# Nanobody design against a biotin carboxyl carrier protein

The target was the biotin carboxyl carrier protein subunit of acetyl-CoA carboxylase from Actinomycetes.

Target sequence: PLAPLAAALADASTRAGRFGGWRNLPSQPQVKRYAMAGEEHEVRYHHTRTGLTADGVRVVHADAERVVLETDGVRRRFDIARHGDRIHVNATALTALPRFPDPTTQHAPGSLLAPMPGTVVRVAEGLTEGATVQAGQPLLWLEAMKMEHRITAPSTGTLAELNAVPGQQVTVGSLLAVVQAT

Starting nanobody, numbered sequentially along the chain: QVQLQESGGGLVQPGGSLRLSCAASGDISSFNMIGWYRQAPGHQRELVAVKMIFTPTNYTESVKGRFTISRDNARKMVYLQMNSLKPEDTAVYYCNARVIYRVGGRYGYNEYWGQGTQVTVSS

The two are predicted to dock like this:
Amino acid sequence: PLAPLAAALADASTRAGRFGGWRNLPSQPQVKRYAMAGEEHEVRYHHTRTGLTADGVRVVHADAERVVLETDGVRRRFDIARHGDRIHVNATALTALPRFPDPTTQHAPGSLLAPMPGTVVRVAEGLTEGATVQAGQPLLWLEAMKMEHRITAPSTGTLAELNAVPGQQVTVGSLLAVVQAT
Amino acid sequence: QVQLQESGGGLVQPGGSLRLSCAASGDISSFNMIGWYRQAPGHQRELVAVKMIFTPTNYTESVKGRFTISRDNARKMVYLQMNSLKPEDTAVYYCNARVIYRVGGRYGYNEYWGQGTQVTVSS
């Protein structure tokens, strides 16, 4: 779908003039997320020295109120109206999703969420729900980015939930465990 | 919107040291993942060091004991101290961060990259 990409490019056009292309390399995409028709859409684009680019389309024009994209030889015009995090792209309504979590309130305190996709390779021996754990105590290991990452308790407390099992595939945001601080 | 900008690269002799800096335009205390990557000419970008919430810092094997990641939340800075540099460390180094968010019961993330800083270790 092109409407979320058009919204992202319009937003970026406002910012690209302030930060310049050398701040972002062509091989390092920017990522934005929008809610459209009850679904979340992730879009990617690049700041380059010559302007904004996105995979699979040619950006013919992009400013705060209008984006023109070309795909398969067809140019499409997107008129953008923005009111805070609510965005209209032609007749389509979007909501810009937050770029930052609320620092402490996006999830229950003590929840250990996977920060990346990966595989649980092992869980600490003898670890059961209800057990007391100490801050820094190893709980489980994830394989991700070709490395094993040791997941540790963020505080001393009770292991209220242990959702991870060896071999489990996880995605960003998968709940691995909950430690209730004492 | 957070922007990241690296600095501190340069030319250094083998065995030398450099400290790379990554300035963030926003608060970094809530980042779920902070890391450094590098890319040498003709190679794929590779992870150098990563610090995630709830993990000790992890380093790629070739830099363990020589590189140290750190940060200063008050100054919105992330650092990579590079000691005992080798010609093989020559690359463009990139600062990277991820922030997880939740909307409508679903999780997503924003990912931020800097523009990179060149490190050259000349023989």

All structures and outcomes here are computed predictions, untested by experiment.

## CDR2 and the target strand beside it

The first step put leucine in place of Phe54, valine in place of Asn58 and phenylalanine in place of Tyr59, all in CDR2, plus asparagine in place of CDR3's Tyr112. This variant was predicted to bind far worse, and could not be placed reliably. Phe54 had rested against the target's Leu112 and Pro154, while Asn58 had hydrogen-bonded to its His149 and Glu148 backbone. Either mutation could have been costly; the tyrosines had contributed little contact.

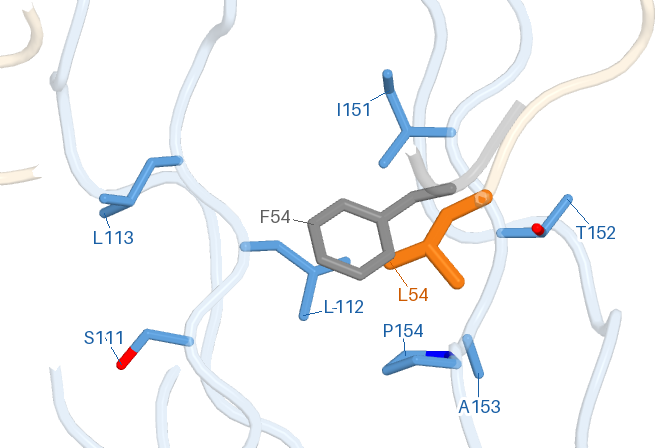
Leucine in place of Phe54, overlaid on the earlier pose near target Leu112, Thr152 and Pro154, with the old side chain gray, the new orange and the target blue. The close-ups each come from a single predicted structure, whose polar contacts are dashed; the text goes by what most predictions agree on, which may be fewer bonds.

Arginine in place of Asn58, with lysine in place of CDR3's Arg98, probably left the binder holding the target far less tightly. No dependable complex emerged. Arg98 had only grazed the target, so I suspected position 58, where a long, charged side chain would struggle to reproduce a short amide's hydrogen bonds.

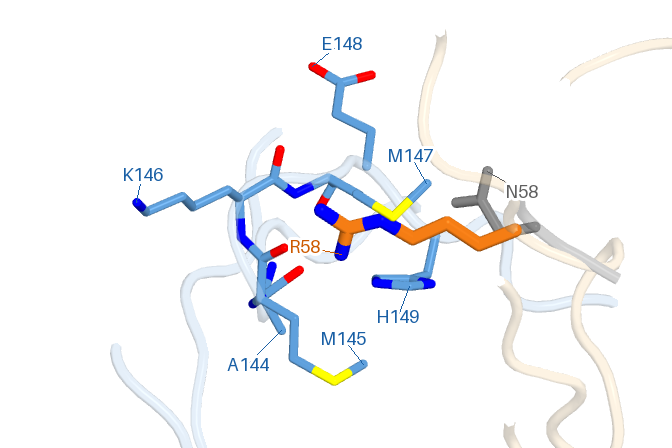
Arginine in place of Asn58, overlaid on the earlier pose near target Met147, Glu148 and His149.

Introduced into the starting design, serine in place of Thr55 produced a predicted gain in binding. Threonine had leaned on the target's Arg150 and Ile151; serine instead hydrogen-bonded to the Arg150 backbone as the binder resettled. Losing the methyl group may have let the hydroxyl approach the strand. This became the template, the best design so far.

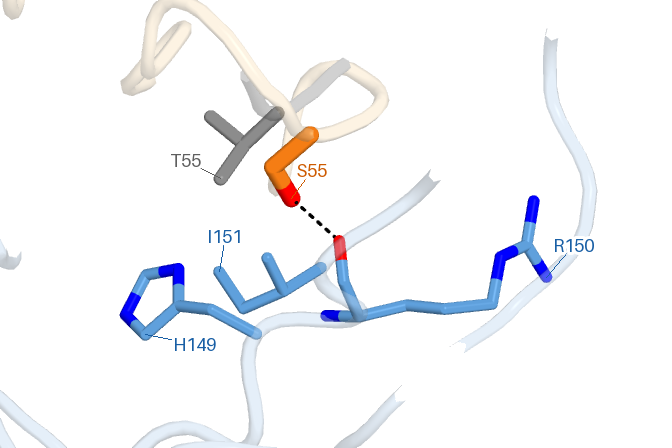
Serine in place of Thr55, beside target His149, Arg150 and Ile151.

The binder with arginine in place of CDR1's Ser30, tyrosine in place of Phe54, valine in place of Arg98 and tyrosine in place of CDR3's Asn110 outbound the template in the prediction. Arg30 reached the target's Pro103. Tyr110 lay against target Arg33 and Arg99 and hydrogen-bonded to the Pro98 backbone, where asparagine had made scant contact. Tyr54 preserved the old contacts, while Val98 gave up a hydrogen bond to the target's Pro115 backbone. The added surface plausibly outweighed the losses, and all four mutations were carried forward.

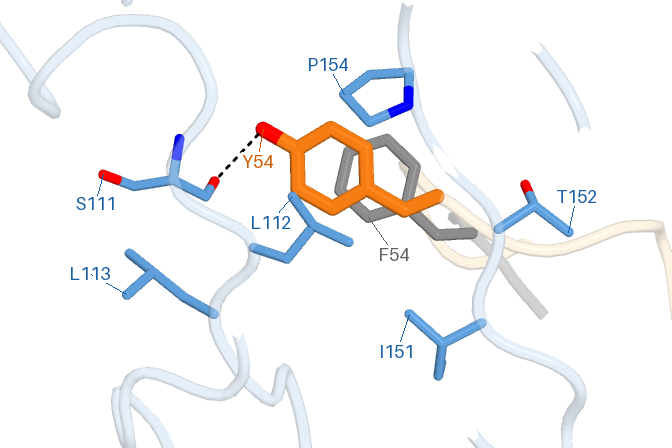
Tyrosine in place of Phe54, beside target Leu112, Thr152 and Pro154.

The variant with isoleucine in place of CDR2's Val50 and glutamate in place of Tyr54 was predicted to bind far worse, with no convincing placement. Val50 had merely brushed the target's Met147 and His149. Glutamate seemed the likelier cause, since it brought a charge where a ring had covered the target's nonpolar Leu112 and Pro154.

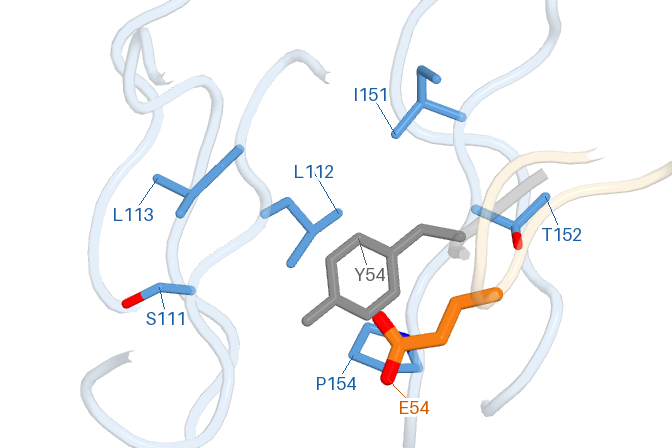
Glutamate in place of Tyr54, overlaid on the earlier pose near target Leu112, Thr152 and Pro154.

## Aromatic side chains in CDR3 and CDR2

Phenylalanine in place of CDR3's Tyr101 probably left binding about as tight. The hydrogen bond to the target's Glu40 disappeared, but the ring stayed against its Pro101 and added Phe100 and Gln106. Packing apparently compensated for the hydroxyl, and the template kept tyrosine.

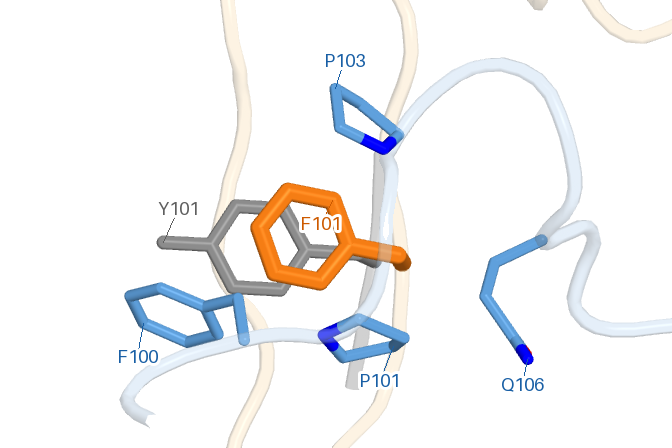
Phenylalanine in place of Tyr101, with the old binder overlaid on the new pose, near target Phe100, Pro101 and Gln106.

Restoring phenylalanine in place of Tyr54 produced no net change in predicted binding. Both rings met the target's Leu112 and Pro154, with the same main-chain hydrogen bonding to its Thr152. The hydroxyl therefore looked dispensable, and the earlier four-mutation gain probably arose elsewhere. Tyr54 stayed.

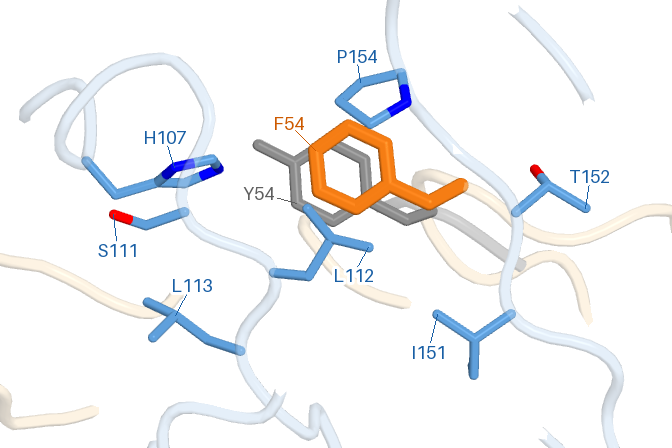
Phenylalanine in place of Tyr54, beside target Leu112, Thr152 and Pro154.

## The CDR1 and CDR3 contact surfaces

The binder with glutamine in place of Asn32 and valine in place of Met33, both in CDR1, fell far short of the template in the prediction. Met33 had spanned the target's Pro115 and Met116, whereas the shorter valine reached only the proline. Gln32 lost asparagine's faint contacts. Reduced reach may have mattered, though these small changes hardly explained so large a drop.

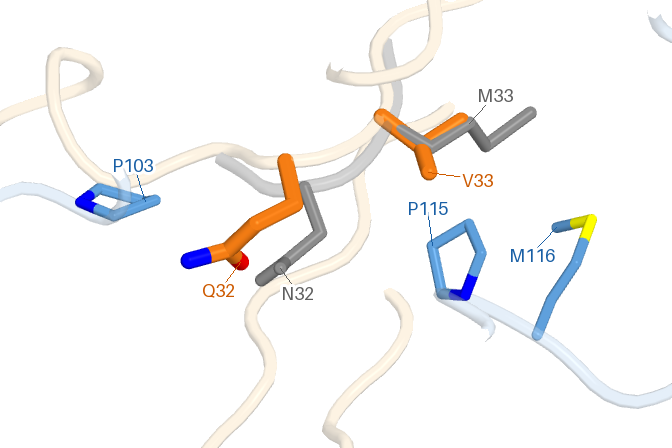
Valine in place of Met33 and glutamine in place of Asn32, with the old binder overlaid on the new pose, near target Pro103, Pro115 and Met116.

The variant with lysine in place of Arg106 and asparagine in place of Tyr110, both in CDR3, was predicted to bind worse. Arg106 had only skimmed the target's Glu39. Asn110, however, surrendered the ring's contact with target Arg33 and the hydrogen bond to the Pro98 backbone, suggesting that Tyr110 had contributed to the earlier gain.

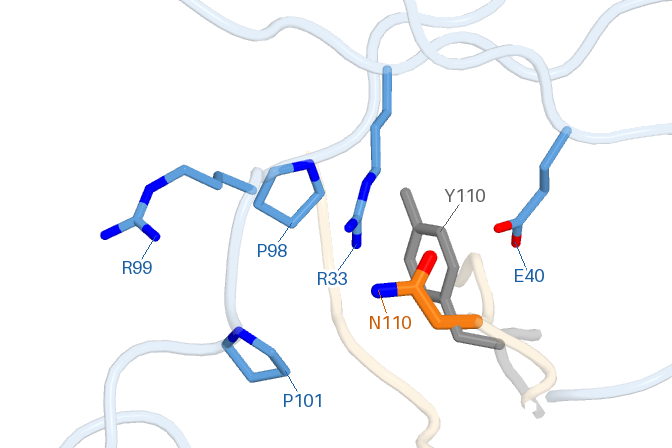
Asparagine in place of Tyr110, near target Arg33, Pro98 and Arg99.

Leucine in place of Met33, with methionine in place of CDR3's Arg102, probably loosened binding. Leucine still met the target's Pro115 and Met116, and Met102 gained contact with its Gln106, so the contacts did not explain the loss.

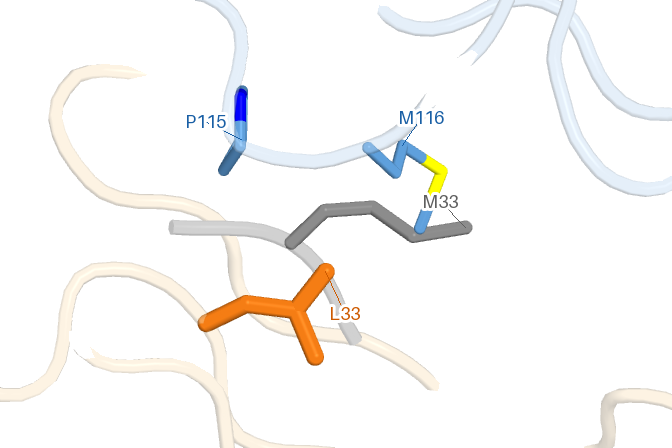
Leucine in place of Met33, beside target Pro115 and Met116.

Introduced into the template's CDR3, alanine in place of Tyr109 and methionine in place of Tyr110 produced a predicted loss in binding. Ala109 still touched the target's Val172, but Met110 found no lasting partner. This again pointed to the tyrosine at 110, although removing the neighboring ring may also have hurt.

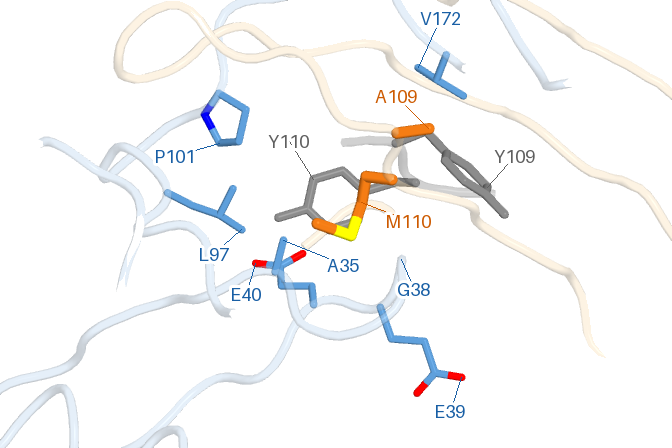
Methionine in place of Tyr110 and alanine in place of Tyr109, with target Glu40, Leu97, Pro101 and Val172.

## CDR3 and the target's charged strands

The binder with tyrosine in place of Val99 and aspartate in place of Gly108, both in CDR3, was predicted to outbind the template. Valine had nestled against the target's Phe100 and Pro101; tyrosine kept the proline contact and hydrogen-bonded to its backbone. As the binder adjusted, Tyr110 hydrogen-bonded to the target's Val31 backbone. Asp108 sat near the target's Glu42, and Arg106 near its Arg44, both like-charge pairings. The new hydrogen bonds seemed the better explanation, but neither mutation was tried alone. Both entered the template.

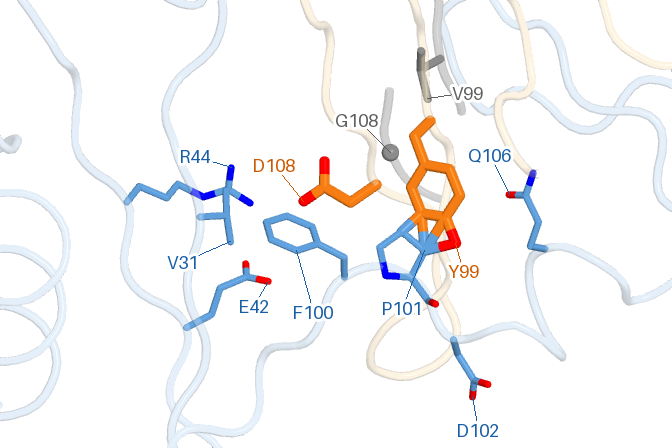
Tyrosine in place of Val99 and aspartate in place of Gly108, with target Glu42, Arg44, Phe100 and Pro101.

The variant with lysine in place of CDR2's Pro56 and isoleucine in place of Arg106 bound worse in the model. In this template Arg106 formed a salt bridge with the target's Glu42, which isoleucine could not. Lys56 also lost most of proline's contact with target Arg150, and Tyr110 released target Val31. New salt bridges, from Asp108 to target Lys32 and from Glu111 to target Arg18, apparently did not compensate.

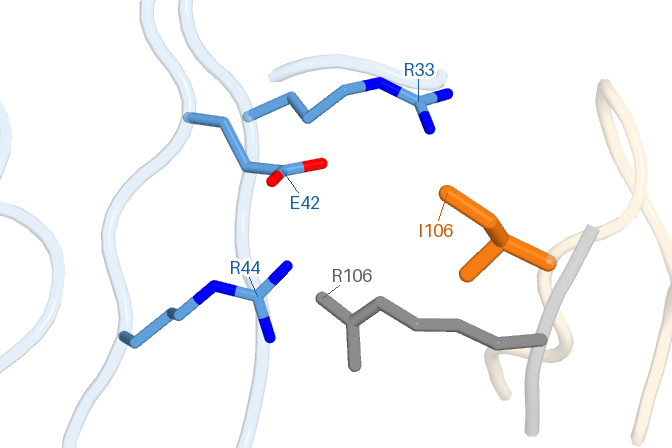
Isoleucine in place of Arg106, near target Arg33, Glu42 and Arg44.

Glutamine in place of Met33, isoleucine in place of Tyr59, serine in place of Tyr99 and glutamine in place of Arg106 probably left binding far weaker. The binder adopted a different orientation. Gln33 kept the target's Met116 but lost Pro115, Ser99 traded target Pro101 for a hydrogen bond to Glu40, and the Glu42 salt bridge vanished. Position 59 remained peripheral. No single mutation could be blamed.

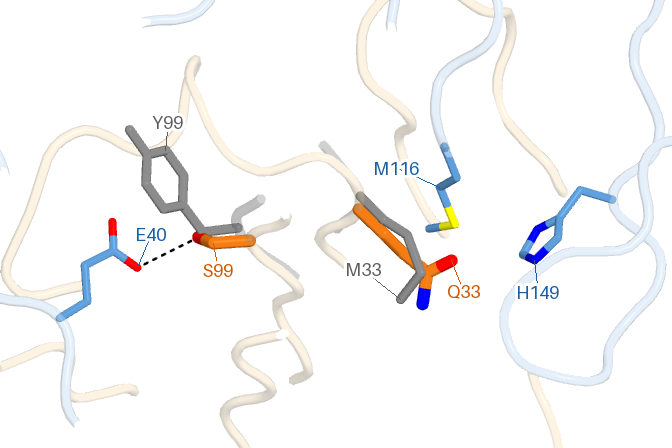
Glutamine in place of Met33 and serine in place of Tyr99, with the old binder overlaid on the new pose, near target Glu40, Met116 and His149.

Introduced into the template, arginine in place of CDR3's Val103 produced no net change in predicted binding. Valine had lain against the target's Arg33, while arginine made no persistent contact, and Tyr110 lost its bond to target Val31. Those losses may have been minor, or offset as Arg106 moved away from target Arg44. Valine was retained.

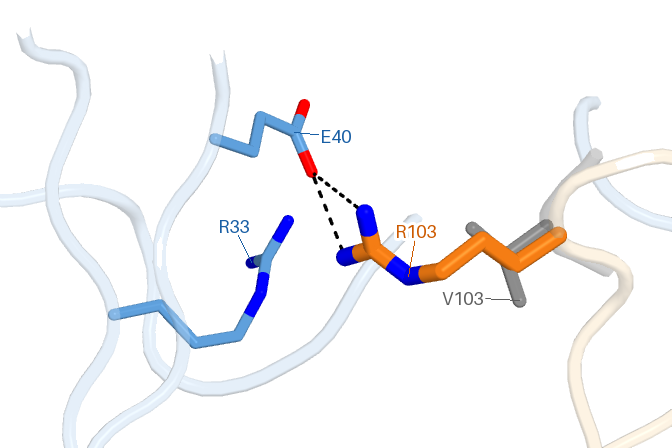
Arginine in place of Val103, with the old binder overlaid on the new pose, near target Arg33 and Glu40.

The binder with phenylalanine in place of Met33, lysine in place of Asn58, isoleucine in place of Tyr99 and threonine in place of Tyr109 was predicted to underperform the template badly. It had no trustworthy bound structure. The replaced residues had contacted the target's Pro115, His149, Pro101 and Val172, respectively, so much of the interface was probably disturbed at once.

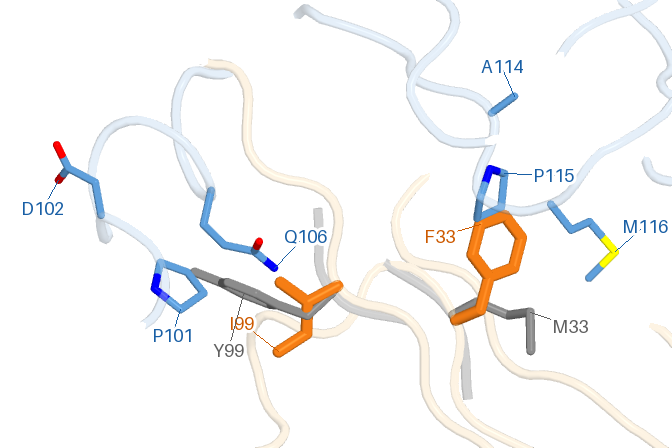
Phenylalanine in place of Met33 and isoleucine in place of Tyr99, overlaid on the earlier pose near target Pro101, Pro115 and Met116.

## The whole interface

The best design was the template that acquired Tyr99 and Asp108, and it also carried Arg30, Tyr54, Ser55, Val98 and Tyr110. It was predicted to bind far better than the start, with moderate confidence in the modelled interface.

Final sequence: QVQLQESGGGLVQPGGSLRLSCAASGDISRFNMIGWYRQAPGHQRELVAVKMIYSPTNYTESVKGRFTISRDNARKMVYLQMNSLKPEDTAVYYCNAVYIYRVGGRYDYYEYWGQGTQVTVSS

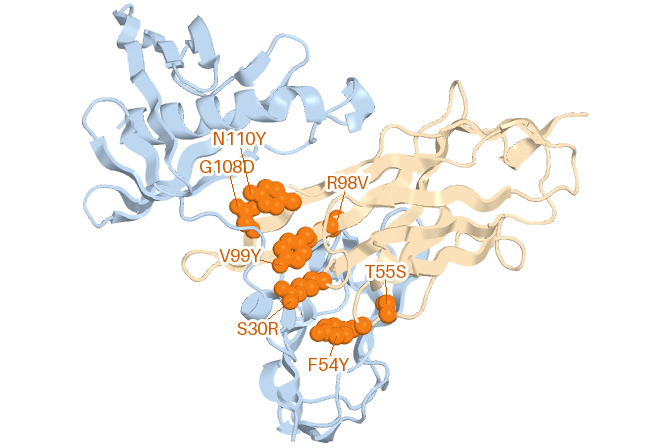
The final complex, with the target pale blue, the binder pale orange and side chains differing from the start as orange spheres.

Along the target's 147–154 stretch, the predictions favored a CDR2 with phenylalanine or tyrosine at 54, serine at 55, proline at 56 and asparagine at 58, combining nonpolar packing with backbone hydrogen bonds. Over the target's Pro115 and Met116 they favored Met33, accompanied by the binder's Leu47 and Met52, which were never varied.

In CDR3 they favored tyrosines at 99 and 110 that could bond to the target's backbone, either aromatic ring at 101, and Arg106 opposite target Glu42. The binder's Ile100, Tyr107 and Tyr109 covered the target's nonpolar Leu113 and Val172, while position 103 tolerated arginine.

The predictions argued against leucine or glutamate at 54, and against replacing Met33, Asn58, Arg106 or Tyr110. Each of those variants carried other mutations too, so these cautions remained inferences.